# Changing a nanobody at its interface with a bacterial sigma factor

The target is a bacterial RNA polymerase sigma factor, possibly just one domain of it.

Target sequence: MASDFGCPDQITTLGETEEVLFKSLKKLKRPYQDVIILRKIKDLTIKETAEILGWKESKVKTTLFRGLDALRKQMEKEGYVNEKR

Starting nanobody, numbered sequentially like the target: QVQLVESGGGLVQAGGSLRLSCAASGYISSIFSVGWYRQAPGKERELVAGIFIGFGITYYADSVKGRFTISRDNAKNTVYLQMNSLKPEDTAVYYCAAKLRGSKRFRYWGQGTQVTVSS

Predicted complex (target, then binder):
Amino acid sequence: MASDFGCPDQITTLGETEEVLFKSLKKLKRPYQDVIILRKIKDLTIKETAEILGWKESKVKTTLFRGLDALRKQMEKEGYVNEKR
Amino acid sequence: QVQLVESGGGLVQAGGSLRLSCAASGYISSIFSVGWYRQAPGKERELVAGIFIGFGITYYADSVKGRFTISRDNAKNTVYLQMNSLKPEDTAVYYCAAKLRGSKRFRYWGQGTQVTVSS
């Protein structure tokens, strides 16, 4: 067993950030969720993702780009990503 | 199995800059996120910055926002922490850590690199 180093609050804070990422993902429009899950969580290629979703590869690329931007913005609303005010 | 090696620490005057590197090797395709932590003597270890690999999304502690930038060089499998406008309060041992896909916590830690900021 690898020993934990540091205090619980530090480790909890990073864990909370990752929880916010997944919670934020679930708040996005379904096409964004689907393309992000397939491409970035399940690690499928653009071609494989296009086949599954029934999209052109260009739509996979464009929707992924927009989806990742939407994910970042959603996380900023929840105070976890650097947001300039 | 992932190995992480930090470098780039040192002694620097207040207001100066350093760039830390975290080089990853081994089964690096499974890395989900990389974080930079720091621990000063007598203090608790704290997360400074993080990056979600593949998502291009970054996180910064409030104390370093606007001064530190985390980035990744995909070709070298290296995550950087650019530290600008350094203050004596930034003095600490800096550690990089990696969380793998499907893991509930960071499983791999580097050995640490000392950063000392003199006034």

Every structure and binding outcome here comes from computation, not experiment.

## CDR2 and its neighbouring loops

Q: What's the verdict on G54W/I57L/R105S/F106N?

A: Unfavourable, with weaker predicted binding than the starting design, which remains the template (the best design so far). In the template, the backbone of G54 hydrogen-bonds to target K40, and I57 rests against target L71, R72 and M75. Binder R105 and F106 make little contact. The mutant cannot be placed reliably. Tryptophan may crowd the close approach at 54, but no change is tested alone.

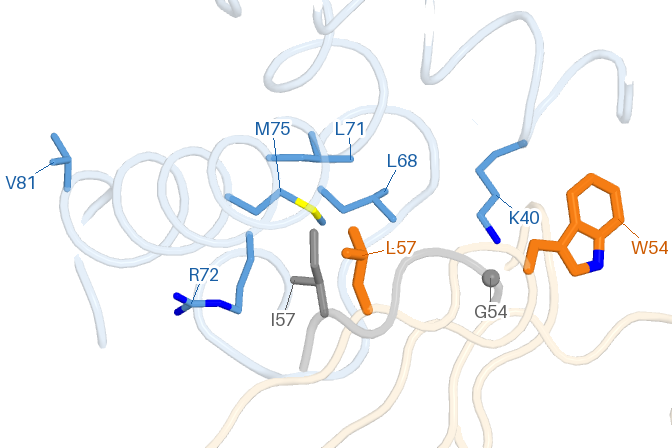
Binder changes I57L and G54W near target K40, L71, R72 and M75, with old side chains gray, new ones orange and target residues blue. Here and below, any dashes link polar atoms that lie close in one sampled model; the text counts only contacts that most of the models share.

Q: How does F52I/R105K fare?

A: Favourably: predicted binding is stronger, and this mutant becomes the template. Binder I52 meets target T17, E18 and L21, as the phenylalanine did, while K105 loses the arginine's glancing contact. The nanobody shifts, bringing F55 against target I36 and both I57 and T58 to target Y80, although I57 leaves target L71. The repositioning may explain the gain, but neither change can take sole credit.

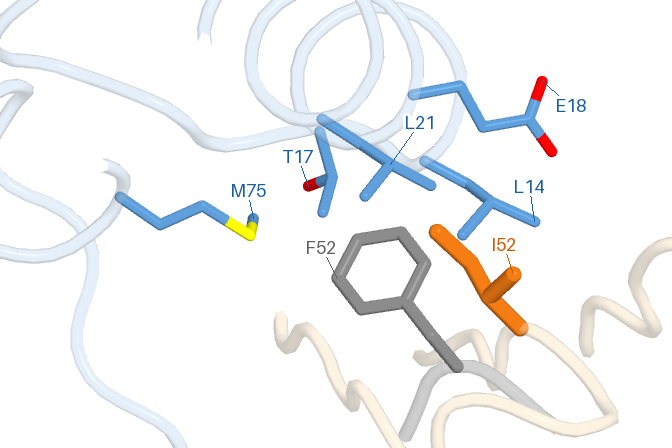
Binder change F52I beside target T17, E18 and L21.

Q: Does G54H/I57R/F106L leave predicted binding unchanged?

A: No, it drops sharply, so the template stays. Binder G54 had bonded to target K40, I57 lay against target M75 and Y80, and F106 touched target L14. The mutant has no dependable placement. Added bulk at 54 and a charge on the greasy patch at 57 are both plausible causes.

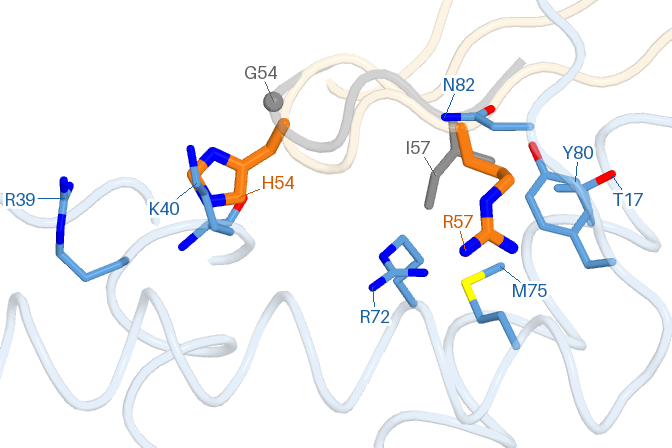
Binder changes I57R and G54H, laid onto the template's pose, near target K40, R72, M75 and Y80.

## CDR1 and CDR3 around target E18

Q: Is it true that S29K/S33T is predicted to bind more poorly than the template?

A: No, modelled binding is comparable, and the template is kept. Binder position 29 only grazes target D43 with either side chain. T33 preserves the serine's hydrogen bond to target E18 and adds contact with target L14. Threonine also carries a hydroxyl, which probably explains why it is tolerated.

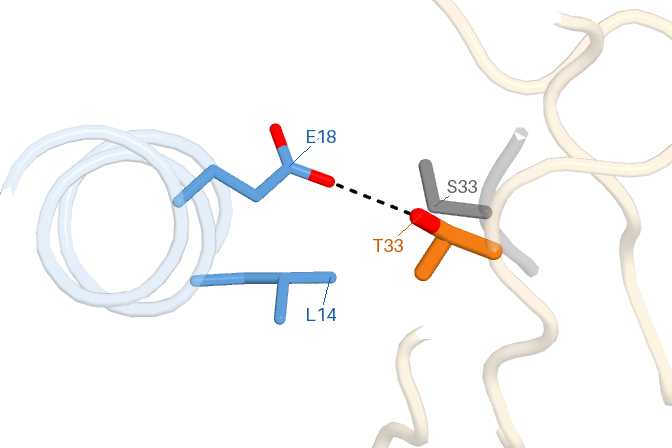
Binder change S33T beside target L14 and E18.

Q: Does I52F/K99N/R107S impair predicted binding?

A: No, it improves it, and this mutant is the new template. The restored binder F52 reaches target Y80 as well as T17, E18 and L21. N99 replaces the lysine's salt bridge to target E18 with a hydrogen bond and touches target L14. Position 107 has no lasting contact either way.

The nanobody shifts again: its framework Y37 settles against target T13 and L14, while F55 leaves target I36 and I41. The salt bridge at 99 appears dispensable in this combination.

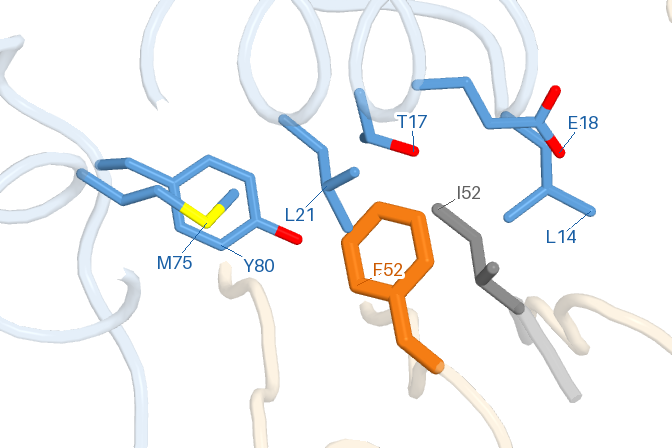
Binder change I52F among target T17, E18, L21 and Y80.

Q: What's the verdict on S33G?

A: Very unfavourable, with far weaker predicted binding, so the template stands. Glycine removes the hydroxyl that binder S33 offers to target E18, and the complex can no longer be modelled with confidence. This lone change shows that the position matters, probably through that hydrogen bond, though glycine may also loosen the loop.

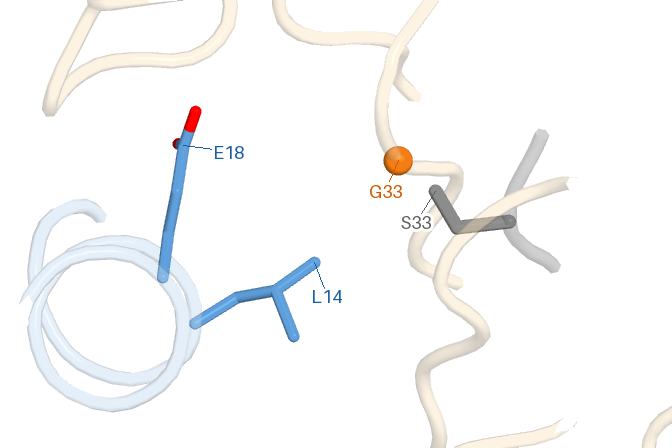
Binder change S33G beside target L14 and E18.

Q: Where does F52I/I57Q/Y59F/N99I land?

A: Below the template, with weaker predicted binding, and it is set aside. Binder I52 loses target E18 and Y80 while picking up M75. The polar Q57 keeps target R72 and M75 but loses L71 and Y80. F59 gives up the tyrosine's hydrogen bond to the target I11 backbone and its contact with Y80.

I99 cannot hydrogen-bond to target E18, and as the binder shifts, S33 switches from E18 to target T17. Losing hold of E18 and Y80 together may be the cost.

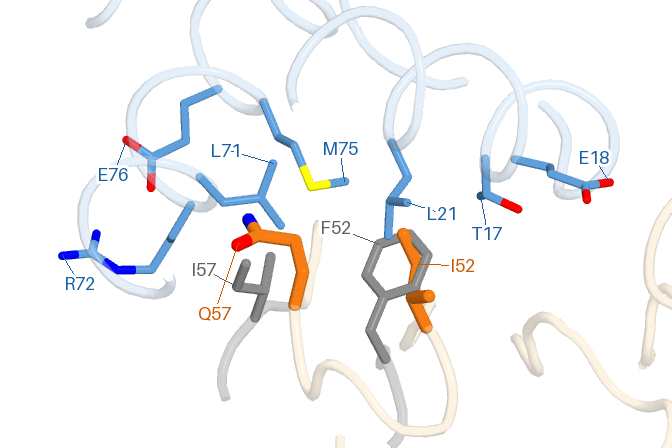
Binder changes I57Q and F52I near target T17, E18, L21, L71, R72 and M75.

Q: Does F32L/G56R/R101F leave predicted binding unchanged?

A: No, it falls a long way, and the template is retained. Binder F32 had nestled against target E18, F22 and I41, R101 formed a salt bridge with target D43, and G56 had no regular partner. The mutant's position is uncertain. Leucine offers less surface than the ring, and phenylalanine cannot pair with an acid, so the changes at 32 and 101 are reasonable suspects.

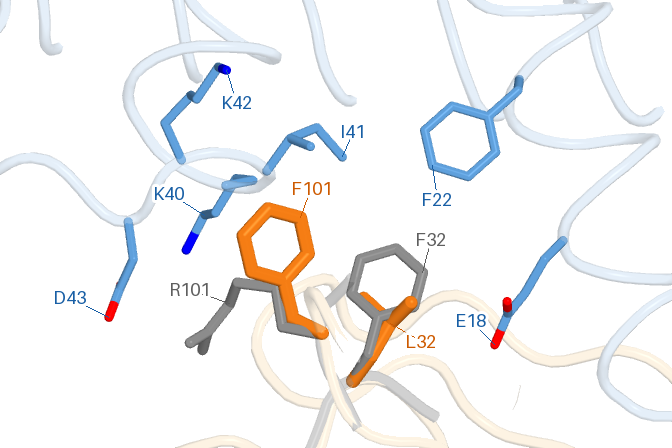
Binder changes F32L and R101F, laid onto the template's pose, near target E18, F22, I41 and D43.

## CDR2 along the target's tail

Q: Is T58L expected to bind more poorly than the template?

A: No, it is predicted to bind far more strongly, and it takes over as the template. Binder T58 made a backbone-to-backbone hydrogen bond with target N82. L58 makes one with target V81 instead, and lies against V81 and E83.

The neighbours join in: binder G56 pairs with the target E83 backbone, Y60 touches target V81, and the F55 backbone bonds to target R72. Leucine's larger nonpolar side chain seems to help the target's C-terminal tail settle alongside CDR2.

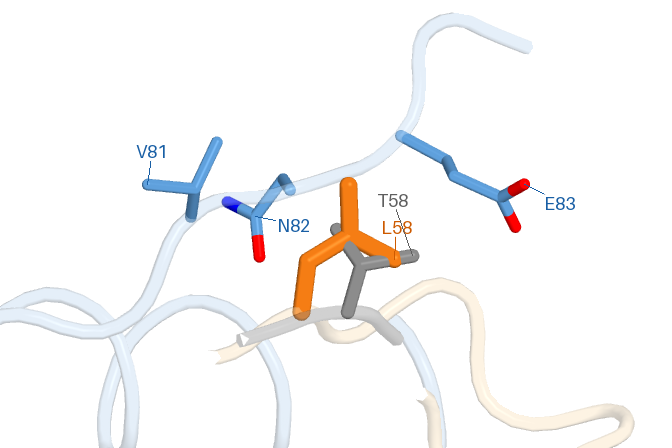
Binder change T58L beside target V81, N82 and E83.

Q: Does I51K/G56R/Y59F/F106Y impair predicted binding?

A: No, it strengthens it, and all four changes enter the template. Binder I51 only brushed target E83, whereas K51 forms a salt bridge with it. R56 keeps the backbone bond to E83 and lies against that residue and target R72, despite sharing R72's positive charge. F59 trades target I11 for T12 while keeping T17 and Y80, and position 106 stays clear of the interface.

The new salt bridge is an appealing explanation, though it is not isolated. G56R, earlier part of a losing mutant, is evidently acceptable here.

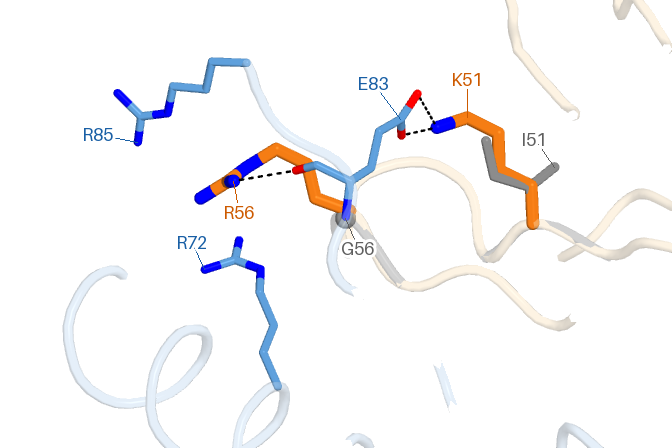
Binder changes G56R and I51K near target R72, E83 and R85.

Q: What's the verdict on G54L/L58Q/F59M?

A: Unfavourable, with much weaker predicted binding, so the template holds. No trustworthy complex emerges. The changes affect binder G54 at target K40, L58 along the target's tail, and F59 against target T12, T17 and Y80. Once more a side chain at 54 accompanies a loss, but a polar residue at 58 or the missing ring at 59 could also be responsible.

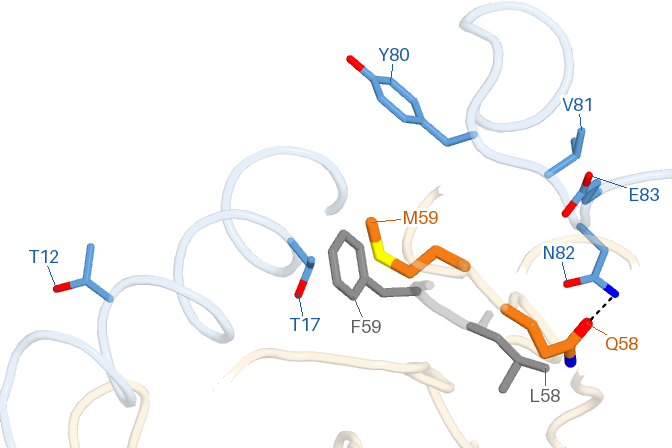
Binder changes F59M and L58Q near target T12, T17, Y80, V81 and E83.

## The central helix face and its edges

Q: How does S33W fare?

A: Badly: predicted binding is far weaker, and the change is dropped. Binder W33 touches target L14 and T17 but lacks the serine's hydrogen bond to target E18. Some contacts appear elsewhere, yet binder Y37 and L47 lose their hydrogen bonds to the backbone of target L14 and T12, and E44 leaves target I11. The large ring probably disturbs the seating of the framework.

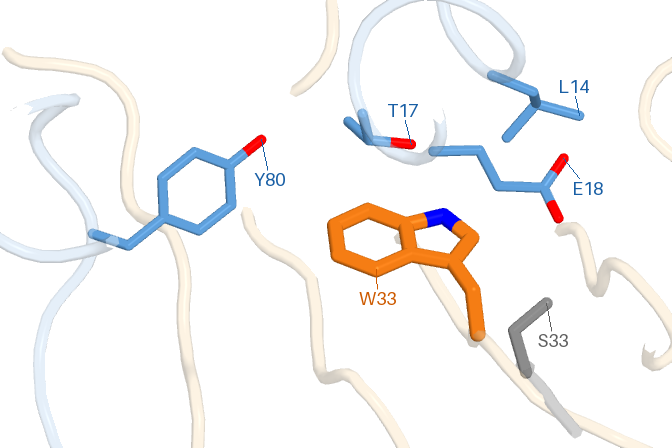
Binder change S33W near target L14, T17 and E18.

Q: Does K51G/L58F leave predicted binding unchanged?

A: No, it goes down steeply, and the template stays. Binder G51 cannot form the salt bridge with target E83. F58 loses leucine's contacts with target V81 and E83, and its backbone bonds to target Y80 instead. The nanobody shifts, and its F52 parts from Y80. Both changes plausibly weaken the hold on the tail.

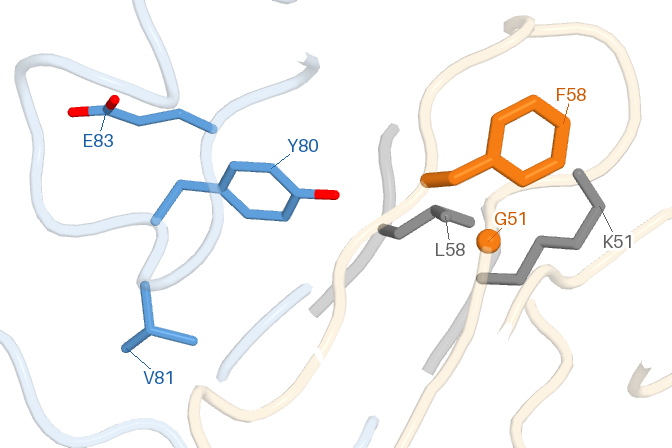
Binder changes L58F and K51G near target Y80, V81 and E83.

Q: Is it true that F52I alone is predicted to bind more poorly than the template?

A: Yes, far more poorly, so F52 is kept. Binder I52 still meets target T17 and L21 but misses E18 and Y80. Nearby, binder I57 loses target L71 and F59 loses target T17.

This same change was part of an early improvement, alongside R105K, so its effect seems to depend on context. In the present arrangement, the broader ring probably links the target's helix to Y80 in a way isoleucine cannot.

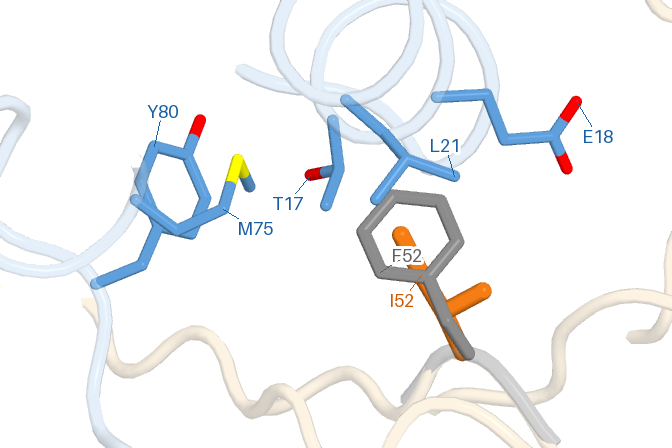
Binder change F52I among target T17, E18, L21 and Y80.

Q: Does S33R/F52W/L58T impair predicted binding?

A: Yes, severely, and the template is unchanged. The mutant has no credible placement. It replaces the binder hydroxyl facing target E18, enlarges the ring between target L21 and Y80, and undoes the helpful leucine beside target V81. Any of these could contribute, so tryptophan at 52 cannot be judged alone.

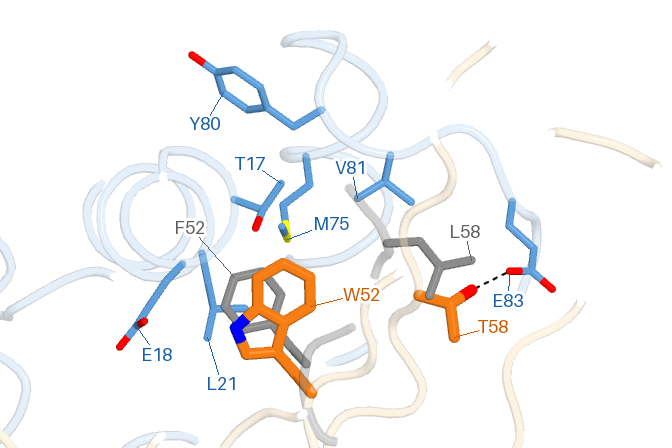
Binder changes F52W and L58T near target T17, L21, Y80, V81 and E83.

Q: What's the verdict on S33R/A97F?

A: Unfavourable, with far weaker predicted binding, and neither change is kept. Binder R33 forms a salt bridge with target E18 and touches target T17, while F97 loses the alanine's faint contact with target L14. Meanwhile, binder Y37 comes away from L14, and E44 from target I11. As with S33W, extra bulk may unseat the framework, and the charge pair does not make up for it.

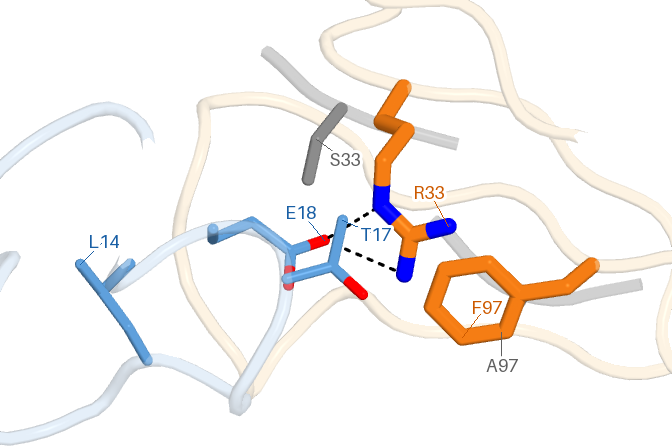
Binder changes S33R and A97F near target L14, T17 and E18.

## CDR2 beside target L68, L71 and R72

Q: Where does F55Y/R56W/F59T/N99H land?

A: Far below the template in predicted binding, so it is discarded. Binder F55 had sat among target L21, K40, L68 and L71, with R56 against target R72 and E83. F59 covered target T12, T17 and Y80, and N99 bonded to target E18. The mutant cannot be positioned reliably, and with so many contacts altered, the cause is unresolved.

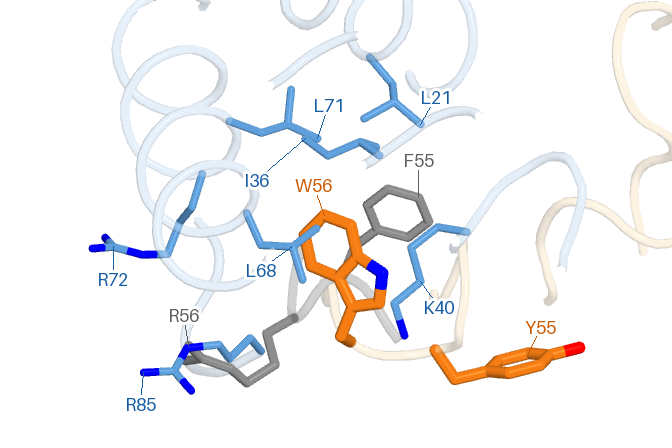
Binder changes R56W and F55Y near target L21, K40, L68, L71 and R72.

Q: Does F55Y/R56G/L58T leave predicted binding unchanged?

A: No, it is greatly reduced, and the template remains. Again the modelled placement is unreliable. Tyrosine at binder position 55 would bring a hydroxyl into a leucine-lined pocket, which may be costly. But G56 also removes the side chain lying against target R72 and E83, and T58 reverses a large gain along the tail.

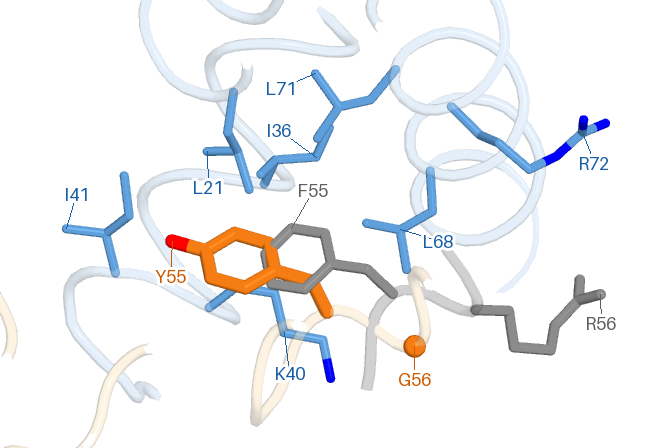
Binder changes F55Y and R56G near target L21, K40, L68, L71 and R72.

## What this target wants

The best design overall carries I51K/G56R/T58L/Y59F/K99N/R105K/F106Y/R107S. It is predicted to bind far better than the starting nanobody, with a confidently modelled interface.

Final sequence: QVQLVESGGGLVQAGGSLRLSCAASGYISSIFSVGWYRQAPGKERELVAGKFIGFRILFYADSVKGRFTISRDNAKNTVYLQMNSLKPEDTAVYYCAANLRGSKKYSYWGQGTQVTVSS

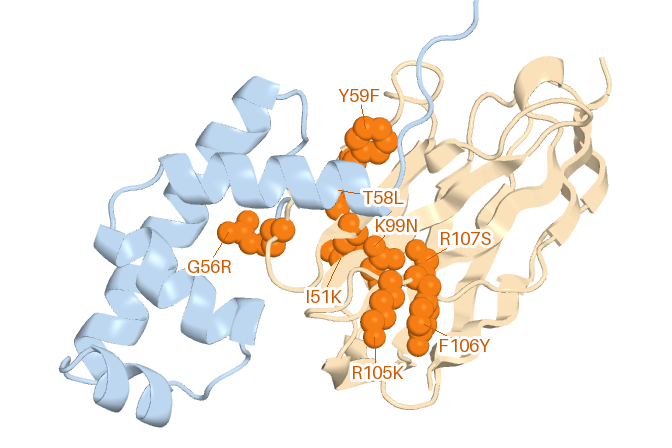
The whole final complex, with the target pale blue, the binder pale orange and side chains that differ from the start as orange spheres.

The predictions favour a nonpolar CDR2 core: binder F52 spanning target L21 and Y80, F55 among the target's leucines, and I57 against target L71 and M75. Along the tail, they favour leucine at binder position 58, the clearest single gain, with K51 pairing with target E83 and R56 and F59 alongside.

At target E18, they favour a small hydroxyl side chain at binder position 33, serine or threonine, with N99 as another hydrogen-bond partner. The preferred design also keeps F32 against target F22, R101 paired with target D43, and framework Y37 and L47 against target T12 to L14.

The predictions argue against glycine or bulk at binder position 33, and against isoleucine at 52 in the final arrangement. Replacing G54, adding a hydroxyl at 55 or making 57 polar also looks risky, although those changes were only tried in combination.